Q: The target is gamma interferon inducible lysosomal thiol reductase (GILT) from Scarabaeidae.

Target sequence: MSRLLIPLLISIILGCSAQDNIKVSVFYESLCPDSIRFITQQLYPNYDAVSTYITVDFVPYGKATHTLNDGVWEFQCQHGPNECHGNMLQACALNIIEEQAVKVSFVNCVMSTAYPANDAYVEECADANGISWASIVQCVEDGSGGNLLAALGDRTHAVEPTITFVPTIIYDDVYDAALQSSSLTDFLGTVCGLLGREDC

Starting minibinder sequence: MIVDRLSDDMTDDEIFEIMRELLRAYQDGDEDAEEEANALMEFLRDRQLWDILEIYFFVYSNGKDEDELDAMREWYKALQ

Predicted structure:
Amino acid sequence: MSRLLIPLLISIILGCSAQDNIKVSVFYESLCPDSIRFITQQLYPNYDAVSTYITVDFVPYGKATHTLNDGVWEFQCQHGPNECHGNMLQACALNIIEEQAVKVSFVNCVMSTAYPANDAYVEECADANGISWASIVQCVEDGSGGNLLAALGDRTHAVEPTITFVPTIIYDDVYDAALQSSSLTDFLGTVCGLLGREDC
Amino acid sequence: MIVDRLSDDMTDDEIFEIMRELLRAYQDGDEDAEEEANALMEFLRDRQLWDILEIYFFVYSNGKDEDELDAMREWYKALQ
Repeated sequence: MSRLLIPLLISIILGCSAQDNIKVSVFYESLCPDSIRFITQQLYPNYDAVSTYITVDFVPYGKATHTLNDGVWEFQCQHGPNECHGNMLQACALNIIEEQAVKVSFVNCVMSTAYPANDAYVEECADANGISWASIVQCVEDGSGGNLLAALGDRTHAVEPTITFVPTIIYDDVYDAALQSSSLTDFLGTVCGLLGREDC
Repeated sequence: MIVDRLSDDMTDDEIFEIMRELLRAYQDGDEDAEEEANALMEFLRDRQLWDILEIYFFVYSNGKDEDELDAMREWYKALQ
């Protein structure tokens, strides 16, 4: 007679200071110079300053349509079929990547190339970010890429008001035309204003 | 190479003629055509010629069609 029951101490889990987190959804397309400019000149250069305060949600699809024909997704993209391919390459890579900083680095690398839909350039960006190019290719070729891109398209089409311009930047799933406009020229100032921080 | 003629003082019309020559080289099966297309895209990006770059992205994606280039060029000129 005597089993010592040691009660399990309830650990107090302190809340993370990351509760001030703004979701930044970027609806874009691979062969759009405006999308390129936002990502490479606004988002990426300012990412480190706000990275602990934001969740970046990349949606490569743009002003496109898709239909399911005989179990295969077919896409029509604003800048032609190479844009659909470039969007799918990024969708596949974004599905493989777990770390936000790596997602941002990869998308910036691709969008900084001469042609974001070029397989060799996307492969080079994958290699630079420790992402398996073979895994991206498998995703594109085995039907997974089509399913991913169609799902991103469904998200894009569900936005209210209807997206008519890319890139469209949405904060916490609420479109605001003033924030959209200011993001294109001063992303850092826009995010810092939403956080109520002057030390950005 | 056709892109060796690119220079910082070219007019928009001269750049569109380079684009046309590159599209013809592609259609003729010139083995350098992809390398030259990428070089033109780099030139346009470096010069921040974003509207012209968008036109070239579109035309290059749609099979490098001269008729589409001519249509996009007329649209570009009307907007300037």

A: All structures and binding outcomes here come from computer models of the complex, not from measurements.

Q: The first variant changes Met41 to Gln and Arg45 to Glu in the binder's second helix. What happens?

A: Met41 rests against the target's Ala114 and Tyr115, while Arg45 touches Ser112 and hydrogen-bonds to the backbone of Met111 and Thr113. The variant is predicted to bind far worse, with no reliable placement. Glutamate cannot donate those hydrogen bonds and glutamine is more polar than methionine, so either could be responsible.

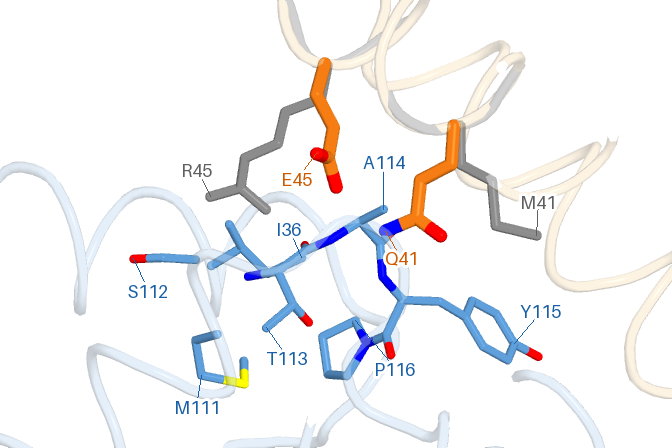
Arg45 to Glu and Met41 to Gln, overlaid on the parent's pose near target Met111 to Tyr115, with old side chains gray, new ones orange and target residues blue. Here and below, any dashes link polar atoms that lie close in one sampled model; a bond that most other predictions lack is treated as absent in the text.

Q: What about Phe57 to Ile, in the third helix?

A: Phe57 lies against the target's Leu31, Ile36 and Tyr115. The change is predicted to impair binding greatly, leaving no dependable pose. In this parent, the smaller, branched side chain may fill that hydrophobic patch too poorly.

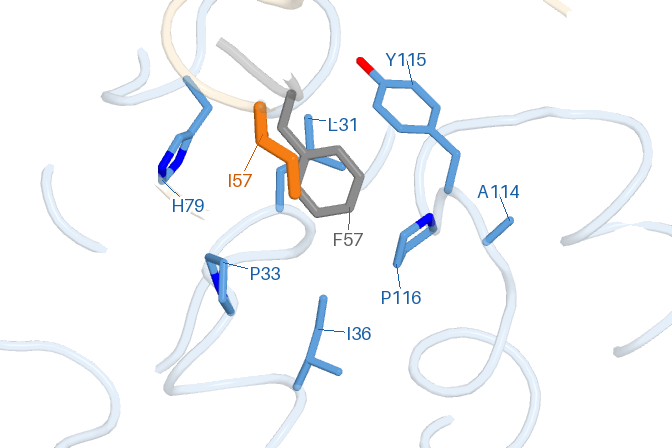
Phe57 to Ile beside target Leu31, Ile36 and Tyr115.

Q: And Arg45 to Gln together with Glu54 to Gln?

A: Arg45 bonds to the target's backbone, and Glu54, in the third helix, touches the target's Pro33 and hydrogen-bonds to its His79. The pair is predicted to bind much worse, and its position is uncertain. Both charges disappear, which may weaken those bonds, but the effects cannot be separated.

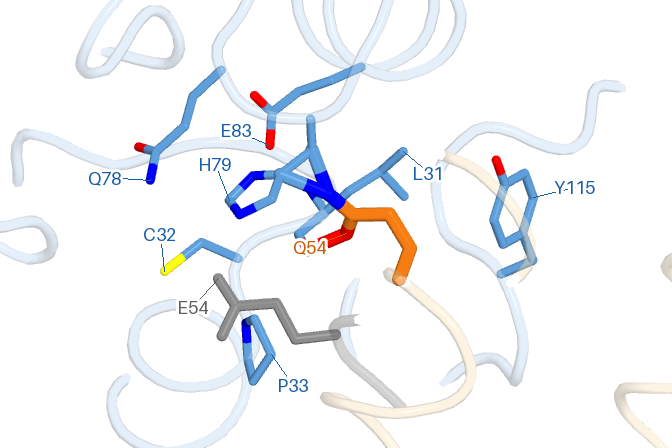
Glu54 to Gln near target Pro33 and His79.

Q: How does Asn62 to His fare?

A: This third-helix asparagine only grazes the target's His79, Gly80 and Pro81. Histidine is predicted to impair binding severely, and no convincing complex forms. Such light contacts explain little, though a ring may be too bulky here.

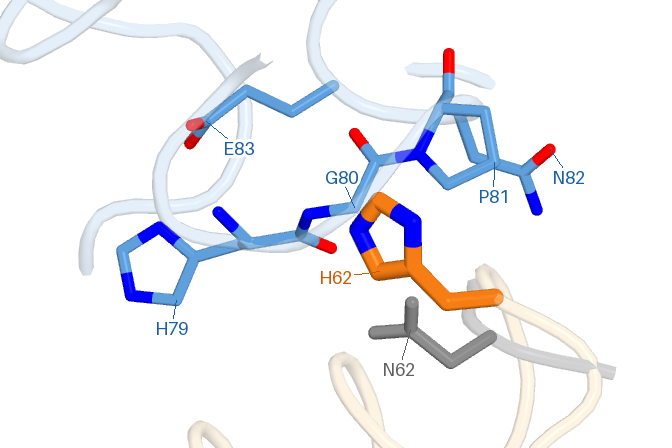
Asn62 to His, overlaid on the parent's pose by target His79, Gly80 and Pro81.

Q: What does Arg45 to Met do?

A: It removes the group that bonds to the backbone of target Met111 and Thr113. The variant is predicted to bind far worse and has no settled pose. Methionine is long but cannot donate hydrogen bonds, suggesting that arginine's charged tip matters.

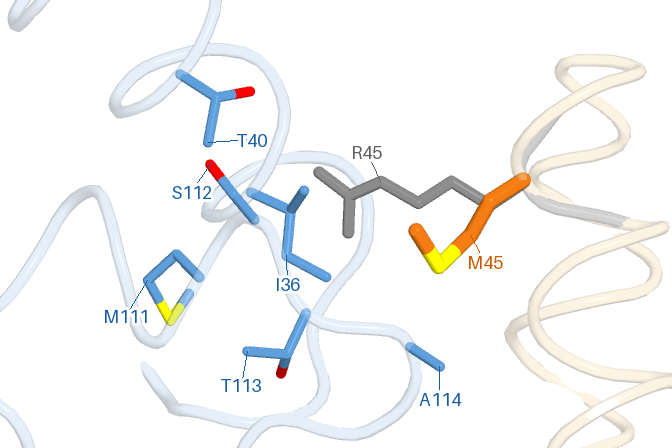
Arg45 to Met, overlaid on the parent's pose near target Met111, Ser112 and Thr113.

Q: And Trp50 to Glu, in the third helix?

A: Trp50 lies against the target's Pro33 and Arg37. A large impairment of binding is predicted, with no trustworthy placement. Glutamate could in principle pair with the arginine, but that apparently cannot replace a broad ring's packing.

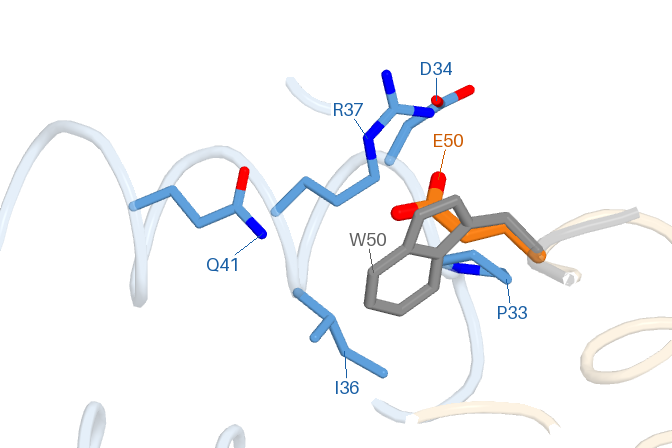
Trp50 to Glu, overlaid on the parent's pose near target Pro33 and Arg37.

Q: What comes of Asp12 to Glu, in the first helix?

A: Asp12 makes no lasting contact with the target. The change is predicted to improve binding, so this variant becomes the parent. Glu12 makes none either, and the binder's Glu42 loses its contact with target Ala114. The contacts do not explain the gain.

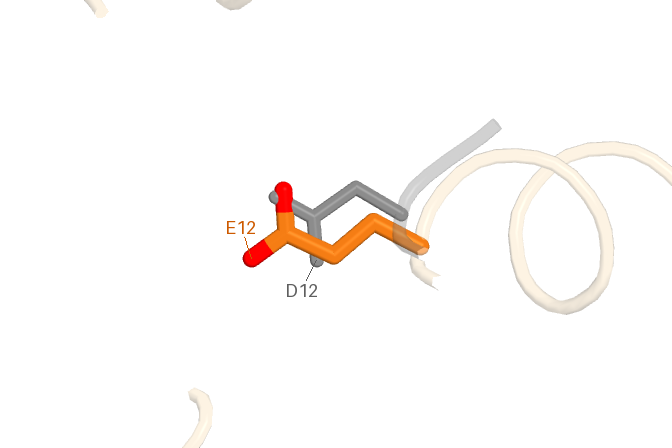
Asp12 to Glu, with no target residue near enough to show.

Q: What about Asn38 to His, in the second helix?

A: Asn38 touches the target's Tyr121. This variant is predicted to bind better and becomes the parent, retaining Glu12. His38 meets the target's Tyr115, Asn118 and Tyr121 and hydrogen-bonds to Tyr121, while the binder's Glu34 gains a hydrogen bond to Asn118. A polar ring probably suits this spot by combining packing with hydrogen bonding.

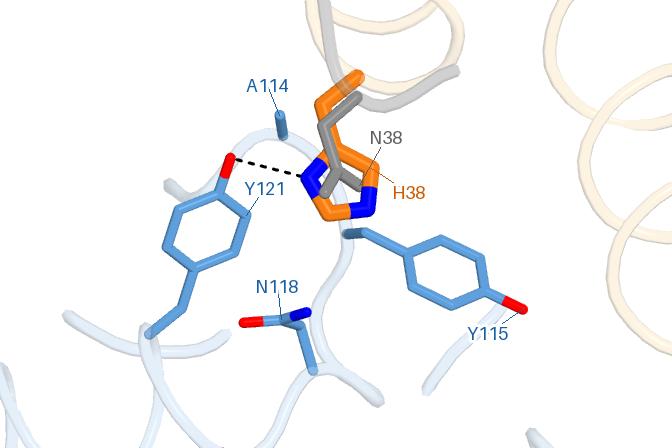
Asn38 to His among target Tyr115, Asn118 and Tyr121.

Q: And Met41 to Phe?

A: In this parent, Met41 leans on the target's Tyr115. Phenylalanine is predicted to impair binding sharply, leaving the pose unresolved. It is hydrophobic too, so the trouble may be a rigid ring where a slender, flexible chain fits.

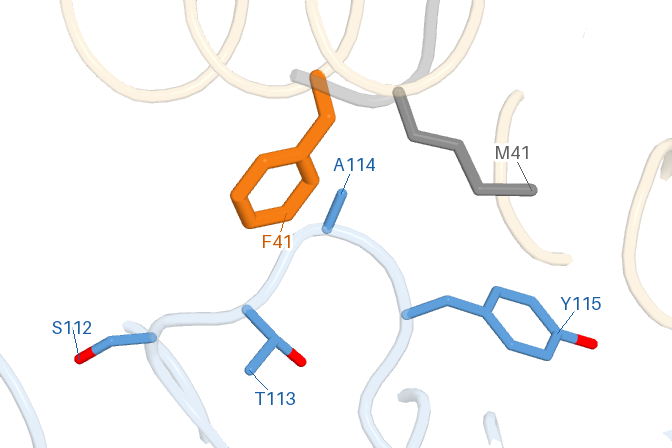
Met41 to Phe near target Ala114 and Tyr115.

Q: What happens with Phe57 to Leu plus Ser61 to Arg?

A: Phe57 now touches the target's Leu31, Pro33, Ile36 and Tyr115. Ser61, a helical turn along, hydrogen-bonds to the backbone of target His79 and Asn82. The variant is predicted to bind much worse and lacks a credible placement. Arginine may crowd that loop, or leucine may fit poorly; neither is isolated.

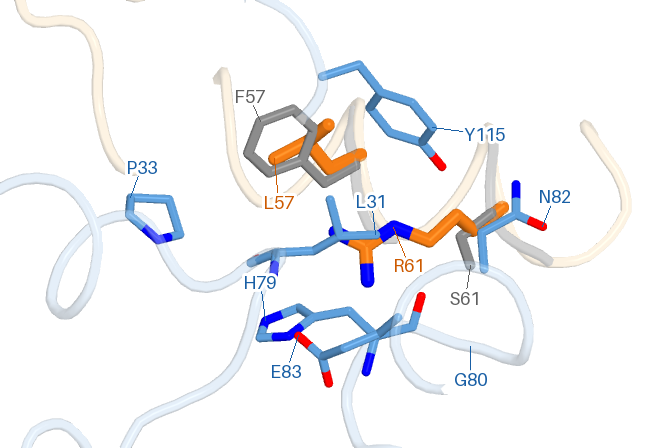
Phe57 to Leu and Ser61 to Arg, overlaid on the parent's pose near target Leu31, His79, Asn82 and Tyr115.

Q: How about Trp50 to Tyr with Glu54 to His?

A: Trp50 covers the target's Pro33 and Arg37, and Glu54 touches Pro33 and bonds to His79. Together the changes are predicted to impair binding heavily, with no clear pose. The smaller ring at 50, the lost carboxylate at 54, or both could be the cause.

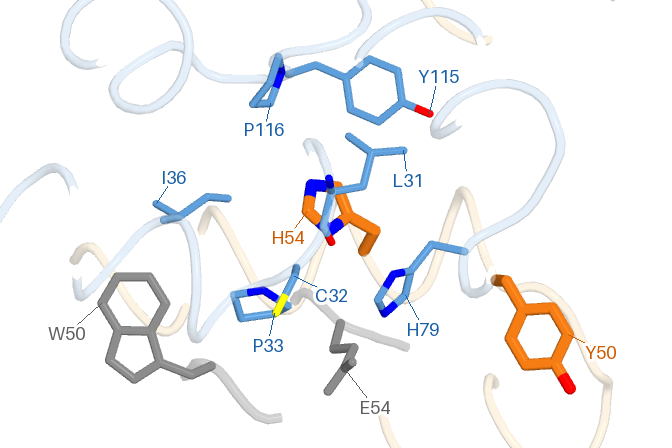
Glu54 to His and Trp50 to Tyr near target Pro33, Ile36 and His79.

Q: And His38 to Phe?

A: His38 sits against the target's Tyr115, Asn118 and Tyr121, hydrogen-bonding to the last. The variant is predicted to bind far worse. The binder adopts a different pose, in which Phe38 has no consistent target contact. Since asparagine and histidine both support the earlier pose, this position probably needs polarity.

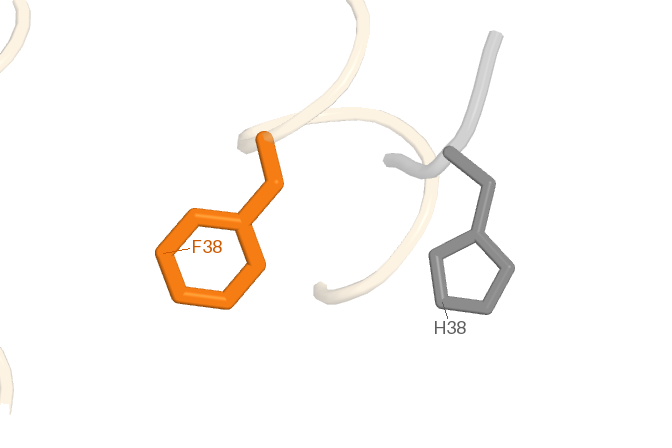
His38 to Phe, with the old binder overlaid on the new pose and no target residue near enough to show.

Q: What does Leu53 to Ile do, in the third helix?

A: Leu53 rests on the target's Pro33. The change is predicted to impair binding greatly. Ile53 still reaches Pro33, and the binder's Glu34 and Phe57 pick up target Tyr121 and Pro116, respectively. However, His38 loses its hydrogen bond to Tyr121, Met41 leaves Tyr115, and Phe58 leaves His79. Branching nearer the backbone may nudge the helices out of position.

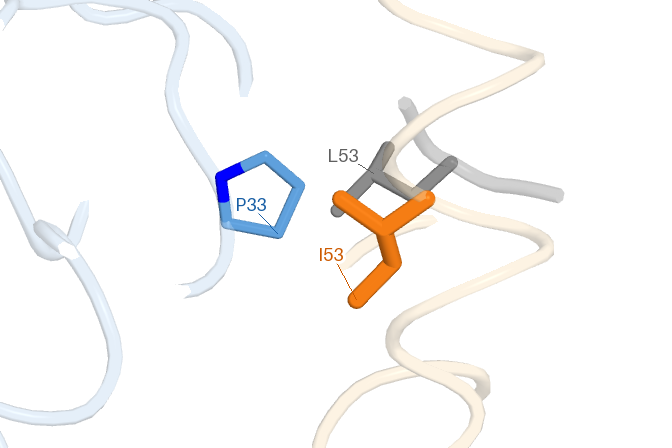
Leu53 to Ile beside target Pro33.

Q: What about Met41 to Lys with Tyr60 to Thr?

A: Met41 and Tyr60, from the second and third helices, both contact the target's Tyr115. The variant is predicted to bind much worse, without a reliable pose. Adding a charge and removing a ring may both spoil packing around that tyrosine, though their shares are unknown.

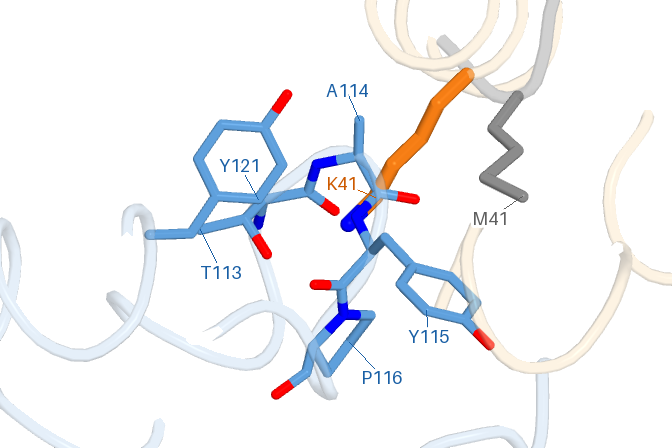
Met41 to Lys, overlaid on the parent's pose near target Ala114 and Tyr115.

Q: And Phe57 to Ile combined with Trp75 to Ala?

A: Phe57 contacts the target's Leu31, Pro33, Ile36 and Tyr115, while Trp75, in the fourth helix, has no sustained target contact. This variant is predicted to bind better and becomes the parent. Ile57 touches Leu31 and His79, and Ala75 stays off the interface. The binder's Gln48 gains a hydrogen bond to target Gln41, while Glu34 loses its bond to Asn118.

Ile57 alone was predicted to bind far worse in the starting design, so context evidently matters. Ala75, the inherited Glu12 and His38, or some combination may let the binder settle differently, but no single change can take the credit.

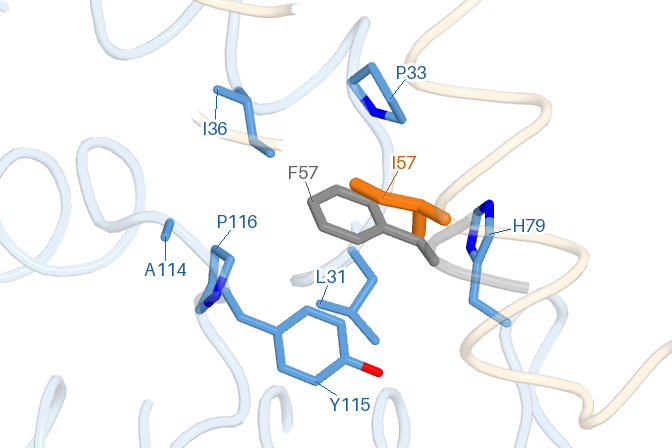
Phe57 to Ile near target Leu31 and His79.

Q: Which design is best overall?

A: That last one, carrying Asp12 to Glu, Asn38 to His, Phe57 to Ile and Trp75 to Ala. It is predicted to bind far better than the start, and its interface is modeled with confidence.

Final sequence: MIVDRLSDDMTEDEIFEIMRELLRAYQDGDEDAEEEAHALMEFLRDRQLWDILEIYIFVYSNGKDEDELDAMREAYKALQ

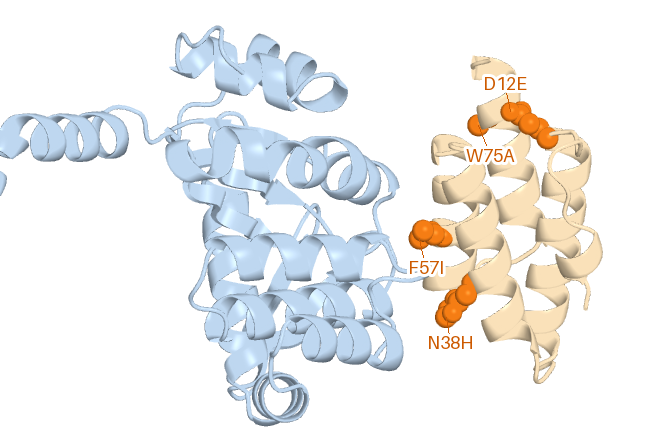
The final complex, with the target pale blue, the binder pale orange and side chains differing from the start as orange spheres.

Q: What does this target want from a binder?

A: On the binder's second helix, the predictions favor a polar ring, His38, against target Tyr121; a flexible hydrophobic chain, Met41, against Tyr115; and a long hydrogen-bond donor, Arg45, for the backbone of Met111 to Thr113.

On the third helix, they favor broad Trp50 and hydrophobic Leu53 over target Pro33, compact Asn62 bonding to the loop around His79, and a hydrophobic residue at 57 against Leu31, its best size depending on context. The binder's Glu54 bonds to target His79, and its Tyr60 and Ser61 meet Tyr115. These look worth keeping, though they were only changed in pairs.

The predictions disfavor phenylalanine at binder positions 38 and 41, losing arginine at 45, glutamate at 50, isoleucine at 53 and histidine at 62.